# Reading a minibinder's interface with a haloacid dehalogenase domain hydrolase

A tryptophan sits among other hydrophobic side chains on the helices of the target, a haloacid dehalogenase domain protein hydrolase from Aciduliprofundum. Facing it is a three-helix minibinder of 71 residues. All structures and outcomes here are computed, and none has been tested in the laboratory.

Target: MLKLVIFDLDQTLINTLPRFYRIFNLALEHFGGKKIDWDTFMKDYEEDTLNRHVPGGPKEFWDYFLSHYNDIMCEKDKLIDGAEDVLKFLKEKGINVVITTGRMVSAEEVWDELRRFGIDKYVDFVYTRLDGYGDGRRRTELIREAMKKFNASKDETMLVADYWPDMQSGREVGIFTIGVLTGFESEEKLRENGADVVIPSVKDLIDVIKNRL

Starting binder: DKEREAISKLFRILQRAGNMNEEEAIEELEEMLDALKSDDFWSSKGGFRFMIEIQQYIDYLRRKIEKEKEE

Backbone model:
Amino acid sequence: MLKLVIFDLDQTLINTLPRFYRIFNLALEHFGGKKIDWDTFMKDYEEDTLNRHVPGGPKEFWDYFLSHYNDIMCEKDKLIDGAEDVLKFLKEKGINVVITTGRMVSAEEVWDELRRFGIDKYVDFVYTRLDGYGDGRRRTELIREAMKKFNASKDETMLVADYWPDMQSGREVGIFTIGVLTGFESEEKLRENGADVVIPSVKDLIDVIKNRL
Amino acid sequence: DKEREAISKLFRILQRAGNMNEEEAIEELEEMLDALKSDDFWSSKGGFRFMIEIQQYIDYLRRKIEKEKEE
């Protein structure tokens, strides 16, 4: 019986690419470069070629970008399609939900964002890099801590994330590990690093969960 | 590969930062971030992720220092 689902946050439940796009164009304007449209941005983001647009010295450009990117008042972040429906489904089934995120922010800052999206009521606990990782602990240690907190065995726990190191963490702990493609890692890379299943998005997660209930 | 090396560097930074006062930690993190910005790796999705996380920690430490001065 599934008792616990552990989600990564960025590009799993929350789409932060609109924020990236806005701040990238803001930096282009600041340094006299030409703004790019969304389709161009997405192609170059996926291909790791965004640098081709950057004028002048890249350090100054990225200093500017980074100084603006972490503005939590930016309204460009959006829920990934189907994220709320999945969280509501899990809540209705009495399955605990934990978020682990690599963000270097307090858990309260994450809770504030969850409240802004109206999904805080579906989340039972949050670990961030500062609240839980702050002593250099690995993600695997936080996964095991969440399992103990919610009395969930390996067979009763799932991990859902978009990034290849998270697949390795799930494999190391020995829990069912689901990769999502919304972070633009290839299916192949996610599977090679430990994903048991790869799905296009959390939108497709309910079917995976139903097949294991 | 370069992403695996960056992950290891981040963990070492976090461990060392825990043994410093906030001002010393900020200096160390800023030096590391400057090195990452000069590396071709930062142009990848993995590189952006780590640079963003490091900047978030610097910002956190600055806010912590500011709050302590107000007390």

That tryptophan is the target's Trp62, which forms a greasy surface with Phe20, Leu66 and Tyr69. The binder's second and third helices cover it, and the third also reaches the target's Asp48, Asp162 and Met104. The first helix rests on another target tryptophan, Trp164. Each step alters the best design so far and is compared with it. Substituted residues are always the binder's.

## Ile52→Val + Glu53→Pro

What follows from Ile52→Val + Glu53→Pro, side by side in the third helix? The design is a poorer predicted binder and is dropped. Val52 keeps the contact with target Tyr69 and adds Phe20, but Pro53 gives up the glutamate's salt bridge to target Arg129 and only grazes Met104. Proline also lacks the backbone NH that a helix needs, making it the likelier culprit, though the pair is not separated.

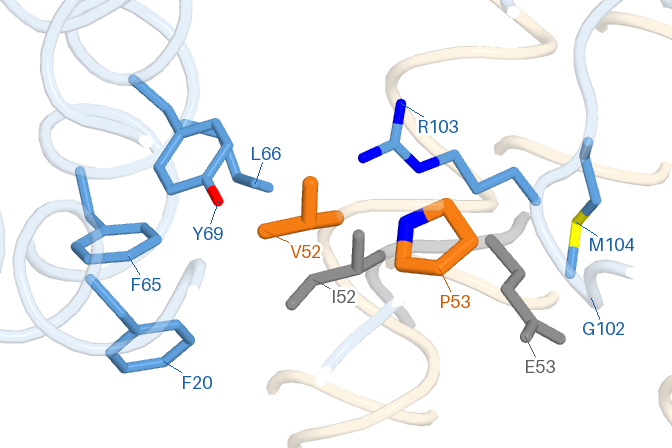
Ile52→Val + Glu53→Pro near target Phe20, Tyr69 and Met104, with old side chains gray, new ones orange and target residues blue. In every panel, a dashed line is a polar contact in that particular model; a bond that most other predictions lack is treated as absent in the text.

## Ser44→His + Met51→Ile

How does Ser44→His + Met51→Ile fare? It underperforms badly in silico and is discarded. Ser44, in a loop, lies against target Asp48, and Met51, in the third helix, against Leu66. The variant cannot be placed reliably on the target, so any explanation is tentative: histidine may crowd the loop, or branched isoleucine may fit less well than flexible methionine.

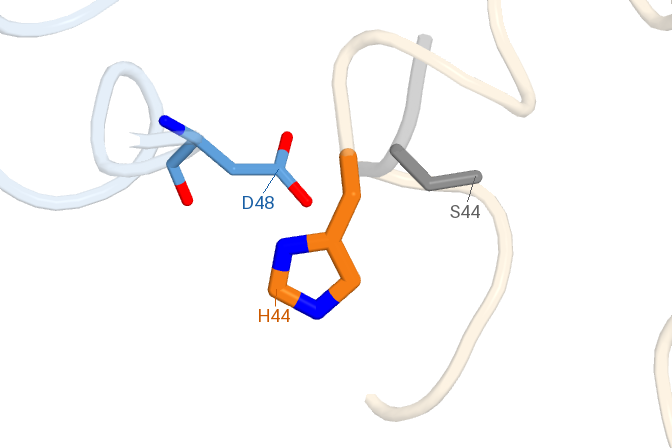
Ser44→His beside target Asp48.

## Arg4→Val + Phe11→Ile + Lys37→Asn + Trp42→Met

What is the effect of Arg4→Val + Phe11→Ile + Lys37→Asn + Trp42→Met? The design is about level by the score, so the starting binder stays. In the first helix, Val4 still touches target Trp164 and Ile11 meets Gly136. Asn37, in the second, trades a salt bridge with target Asp63 for hydrogen bonds to Asp63 and the Lys59 backbone. The loop's Met42 keeps target Trp62 but loses Asn51 and Pro58. Gains and losses may cancel.

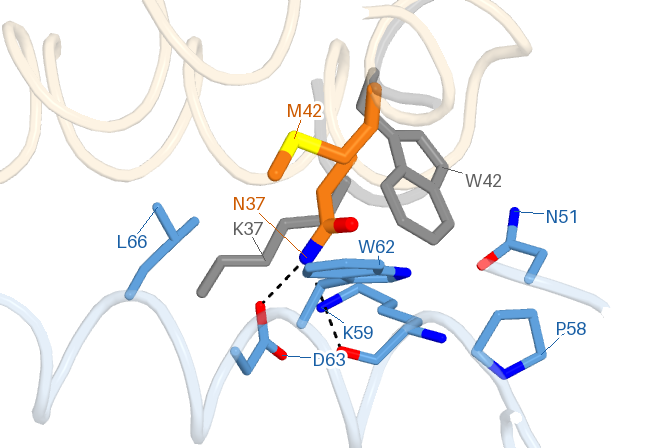
Lys37→Asn and Trp42→Met near target Lys59, Trp62 and Asp63.

## Leu14→Tyr + Lys45→Tyr

Where does Leu14→Tyr + Lys45→Tyr leave the design? It is inferior by the score and is not kept. Tyr14, in the first helix, adds target Arg129 to the existing Met104 contact. The binder's new Tyr45, early in the third helix, hydrogen-bonds to the backbone of target Gly183, but loses the lysine's salt bridge to Asp48 and its hydrogen bond to the Glu46 backbone. Removing a positive charge from this acidic patch is a plausible cost.

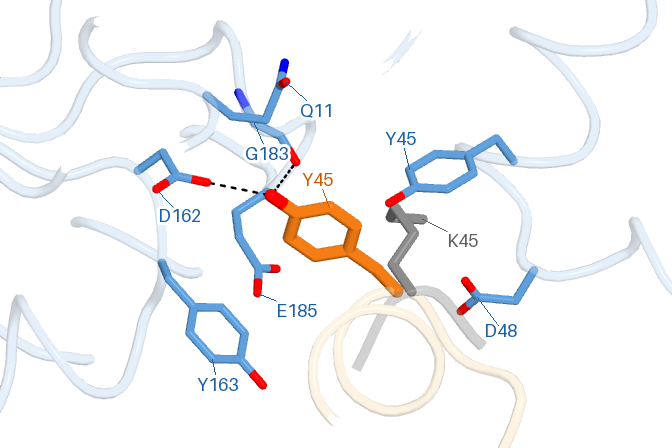
Lys45→Tyr near target Tyr45, Asp48 and Gly183.

## Glu3→Leu

What does Glu3→Leu do near the start of the first helix? Predicted binding is essentially unchanged, and the substitution is left behind. Leucine still rests on target Trp164 but gives up a hydrogen bond to it and a salt bridge to Lys189. It also removes a negative charge from beside target Glu185, which may offset those losses.

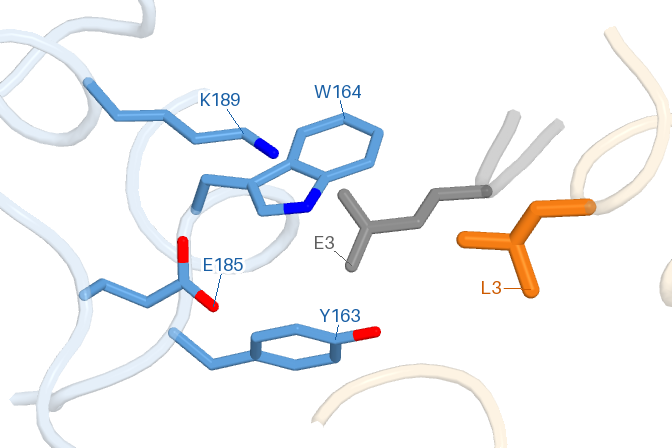
Glu3→Leu near target Trp164, Glu185 and Lys189.

## Glu3→Gln + Leu10→Arg + Asp34→Asn + Gln56→Arg

How does Glu3→Gln + Leu10→Arg + Asp34→Asn + Gln56→Arg compare? It performs about equally in silico and is not adopted. Gln3 and Arg10 make no lasting contact with the target. Asn34, in the second helix, loses both a salt bridge to target Lys59 and a like-charge approach to Asp63. Arg56, in the third, keeps a hydrogen bond to target Asn70 but brings its charge near Arg19 and Arg103. Binder Glu53 also loses its salt bridge to target Arg129, which suggests that this pairing is dispensable.

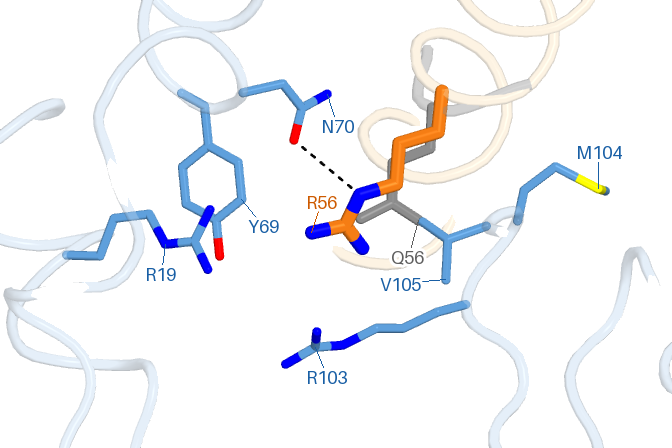
Gln56→Arg near target Arg19, Asn70, Arg103 and Met104.

## Lys45→Arg

What comes of Lys45→Arg? The design ties by the score, and the lysine stays. Arginine preserves the salt bridge to target Asp48 and adds hydrogen bonds to the backbones of target Tyr45 and Phe184. Since these bring no clear gain, the positive charge that both side chains share may be what matters.

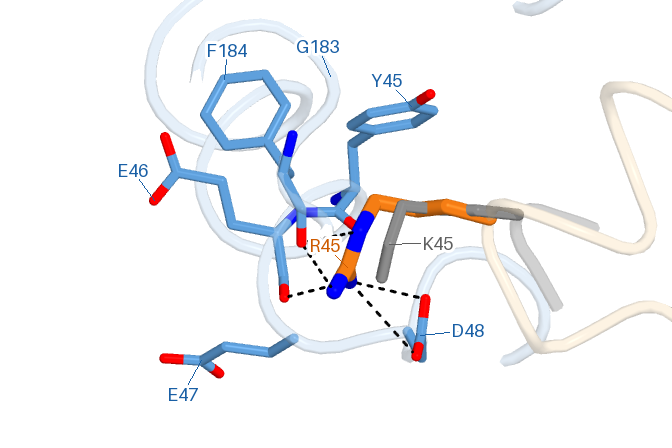
Lys45→Arg near target Tyr45, Glu46, Asp48 and Phe184.

## Lys37→Leu

How does the second helix take Lys37→Leu? The variant outperforms in silico and becomes the best design so far. The lysine forms a salt bridge with target Asp63 but also sits near the like-charged Lys59. Leucine lies against that target lysine and reaches Leu66, while binder Ile52 gains target Phe20 and Phe65. Neutral asparagine brought no gain in its earlier combination, so hydrophobic packing probably contributes beyond the removal of repulsion.

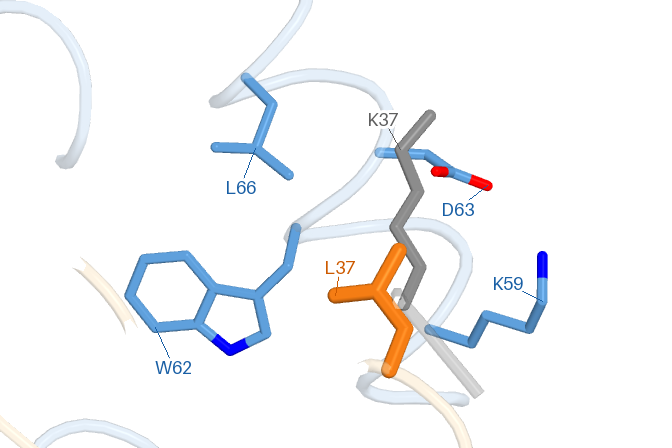
Lys37→Leu near target Lys59, Trp62, Asp63 and Leu66.

## Gly18→Pro + Ser43→Met + Phe48→Leu + Lys69→Glu

What results from Gly18→Pro + Ser43→Met + Phe48→Leu + Lys69→Glu? This is a better predicted binder, and all four substitutions carry forward. The loop's Met43 exchanges a hydrogen bond to target Asn51 for packing against Trp62. Leu48, in the third helix, covers target Phe20 and Trp62 as the phenylalanine did. Pro18 and Glu69 have no stable target contact here, although proline may stiffen its loop. A better fit around Trp62 is plausible, but no single change can be credited.

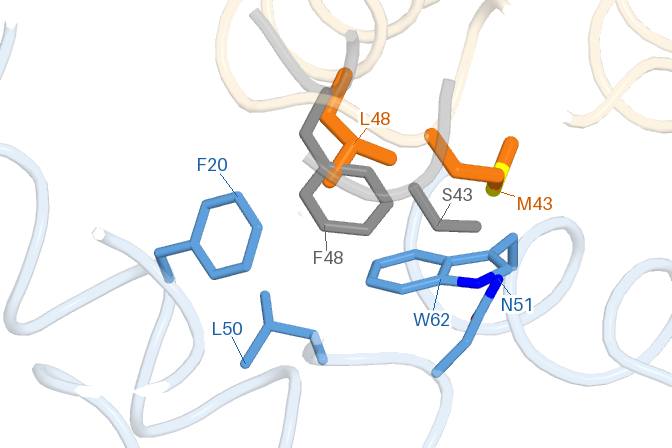
Phe48→Leu and Ser43→Met near target Phe20, Asn51 and Trp62.

## Leu37→Glu + Arg49→His + Ile52→Val + Asp59→Pro

What happens with Leu37→Glu + Arg49→His + Ile52→Val + Asp59→Pro? The design is far inferior by the score and is rejected. No dependable binding arrangement emerges, leaving only the old contacts as clues. Leu37 touches target Lys59 and Trp62, Arg49 pairs with Asp162, Ile52 fits against Phe20, Phe65 and Tyr69, and Asp59 hydrogen-bonds to Asn70. A charge on a greasy surface, a lost salt bridge, a shorter side chain and a proline in the third helix could each do harm.

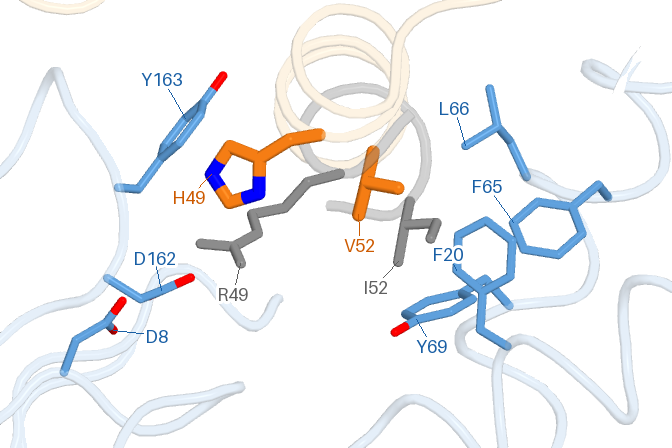
Ile52→Val and Arg49→His near target Phe20, Phe65, Tyr69 and Asp162.

## Leu10→Pro + Leu33→Phe + Arg49→Lys + Tyr57→Met

How does Leu10→Pro + Leu33→Phe + Arg49→Lys + Tyr57→Met turn out? It is a much poorer predicted binder and is set aside. Pro10 loses target Met104, yet Phe33 still meets Leu66, Lys49 keeps the salt bridge to Asp162, and Met57 holds Met104 while exchanging Leu130 for Arg129. These shifts hardly explain so large a drop. Proline may disrupt the first helix, or phenylalanine may crowd the second.

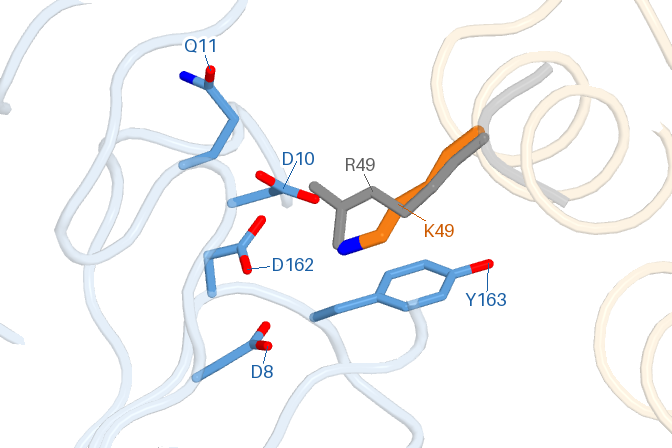
Arg49→Lys near target Asp162 and Tyr163.

## Met43→Leu + Lys64→Arg

What does Met43→Leu + Lys64→Arg bring? Performance in silico stays about the same, and neither substitution is retained. Leucine takes over the methionine's contact with target Trp62. Position 64, in the third helix, makes no persistent target contact with either basic side chain.

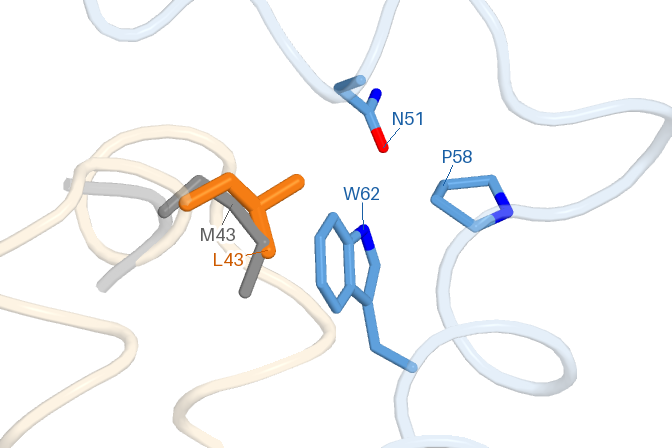
Met43→Leu near target Asn51, Pro58 and Trp62.

## Met43→Leu

And Met43→Leu by itself? The result is comparable by the score, so methionine remains. Leucine touches target Asn51 as well as Trp62, with no clear benefit. This loop position seems to accept either hydrophobic side chain.

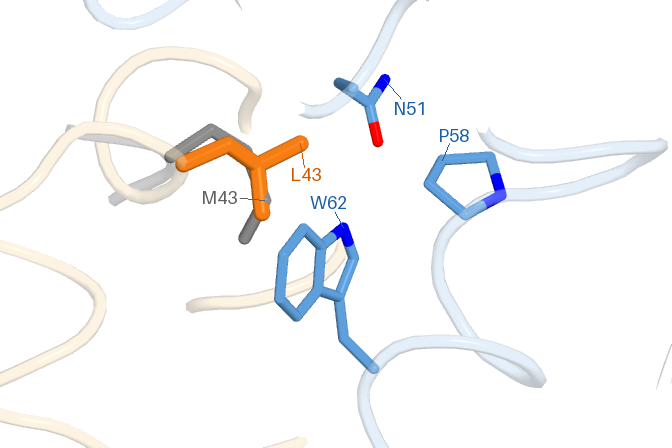
Met43→Leu on its own, beside target Asn51 and Trp62.

## Arg4→Lys + Lys45→Arg + Gln56→Gly + Tyr57→Phe

How does the design respond to Arg4→Lys + Lys45→Arg + Gln56→Gly + Tyr57→Phe? It is superior by the score and becomes the best design so far. Lys4 touches target Trp164, and Arg45 adds a hydrogen bond to the Phe184 backbone. Gly56 gives up the glutamine's hydrogen bond to the target Met104 backbone. Phe57 stays on target Met104 and trades Leu130 for Arg129 and Tyr133, which binder Ala17 now touches too. Arg45 alone made no difference earlier, so the gain may come from resettling against Tyr133, though that is not isolated.

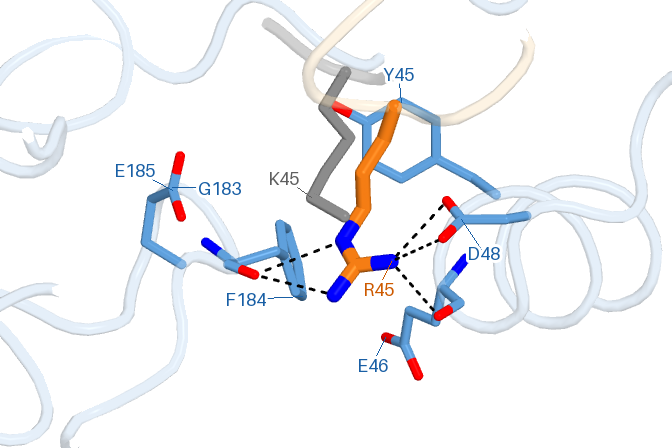
Lys45→Arg near target Glu46, Asp48 and Phe184.

## Leu33→Tyr + Leu37→Ile

What is the outcome of Leu33→Tyr + Leu37→Ile in the second helix? The variant underperforms by a wide margin in silico, and both leucines stay. Tyr33 keeps target Leu66 and adds a hydrogen bond to Asp63. Ile37 retains target Lys59 and Trp62 but loses Leu66, and binder Ile52 loses target Phe65. A bulky ring and a side chain branched near the backbone may together spoil the fit. Both aromatics tried at position 33 accompany large drops, though neither appears alone.

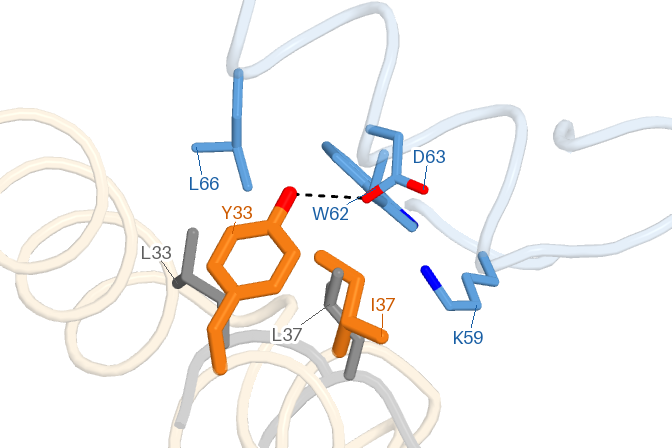
Leu37→Ile and Leu33→Tyr near target Lys59, Trp62, Asp63 and Leu66.

## Asp34→Ser + Tyr60→Ser

Where does Asp34→Ser + Tyr60→Ser stand? It is a poorer predicted binder and goes no further. Ser34 replaces the salt bridge to target Lys59 with a hydrogen bond. Ser60, in the third helix, hydrogen-bonds to target Glu109 but abandons the ring's packing on Met104, Leu130 and Tyr133. Binder Glu3 and Ile7 also lose target Trp164. An earlier combination tolerated an uncharged residue at 34, so the missing ring is the likelier cause.

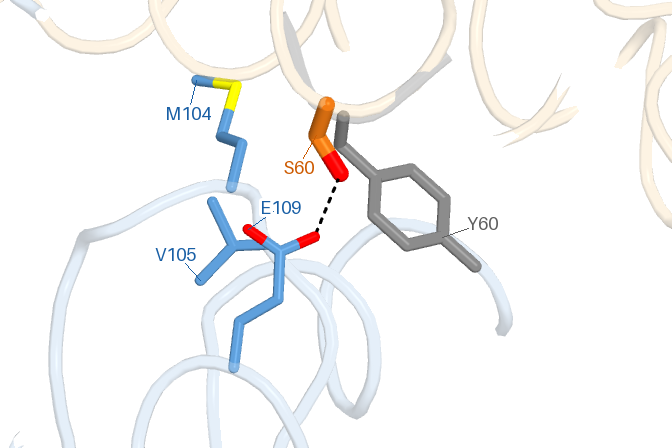
Tyr60→Ser near target Met104, Val105 and Glu109, with the old binder laid onto the new pose.

## Leu14→Tyr + Gly46→Thr

What does Leu14→Tyr + Gly46→Thr yield? The pair outperforms in silico and is carried forward. Leu14 only brushes target Arg129 and Tyr133, whereas Tyr14 lies against Arg129, Gly132, Tyr133 and Gly136 and hydrogen-bonds to the backbones of the first three. Thr46 scarcely reaches target Glu185, though it may steady the third helix. The contacts point to the tyrosine, without proving it. In its earlier, inferior pairing with Lys45→Tyr it lacked these hydrogen bonds, so its value probably depends on its surroundings.

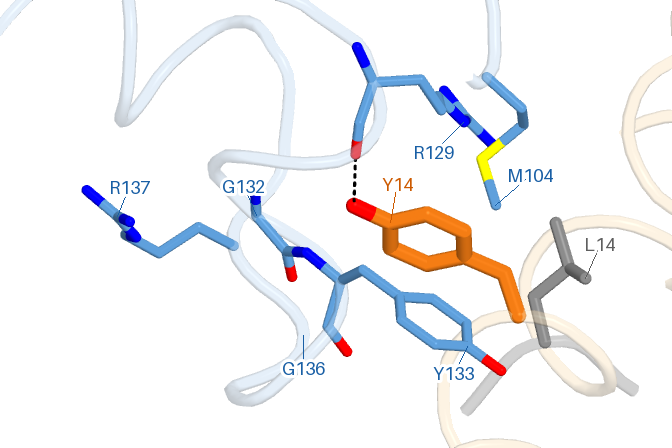
Leu14→Tyr near target Arg129, Gly132, Tyr133 and Gly136.

## Ile7→Tyr

What difference does Ile7→Tyr make in the first helix? Predicted binding holds about steady, and isoleucine is retained. Tyrosine keeps target Trp164 and extends to Pro165, but the smaller side chain apparently covers this spot well enough.

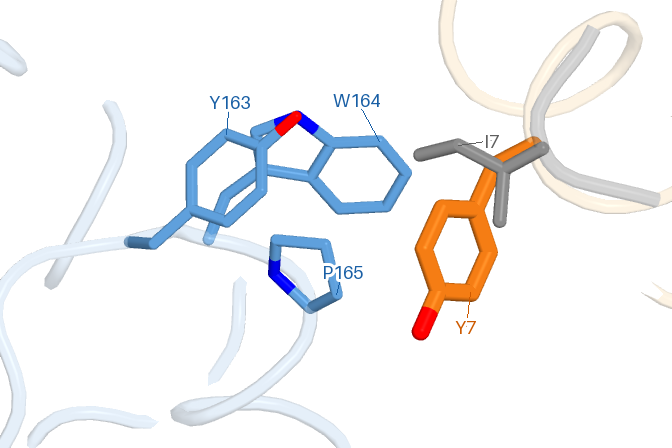
Ile7→Tyr near target Trp164 and Pro165.

## The resulting design and what the target wants

The best design overall is the one reached with Leu14→Tyr + Gly46→Thr. It is a far better predicted binder than the starting sequence, and its interface is modelled with confidence.

Final binder: DKEKEAISKLFRIYQRAPNMNEEEAIEELEEMLDALLSDDFWMSRTGLRFMIEIQGFIDYLRRKIEKEEEE

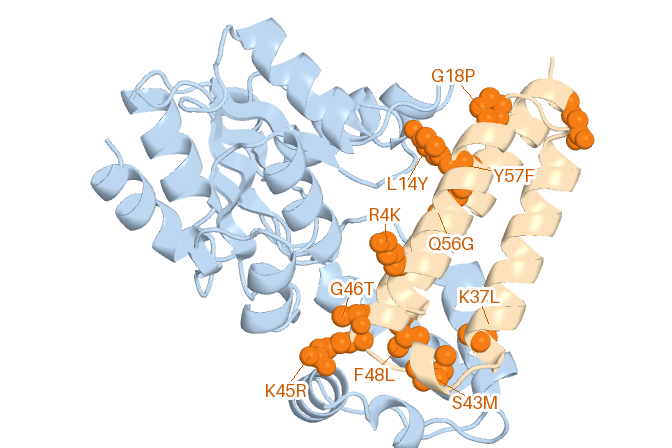
The whole final complex, with the target pale blue, the binder pale orange and side chains that differ from the start as orange spheres.

The predictions favor aliphatic side chains over the target's Phe20, Trp62, Phe65, Leu66 and Tyr69, supplied by binder Leu33, Leu37, Leu48, Met51 and Ile52. Leucine at 37 has the most direct support, being the only substitution that improves the design alone.

They also favor positive charges facing the target's aspartates: lysine or arginine at binder position 45 for Asp48, and Arg49 for Asp162. Around target Met104 and Tyr133, the preferred design uses rings, with binder Phe57 and Tyr60 packing there and Tyr14 bonding to the nearby target backbone. The contact with target Trp164 is more forgiving, as substitutions at binder positions 3 and 7 change little.

The predictions argue against proline within the binder's helices, aromatics at 33, tyrosine at 45, serine at 60, and glutamate or isoleucine at 37. Each warning rests on combined substitutions, so individual blame remains uncertain.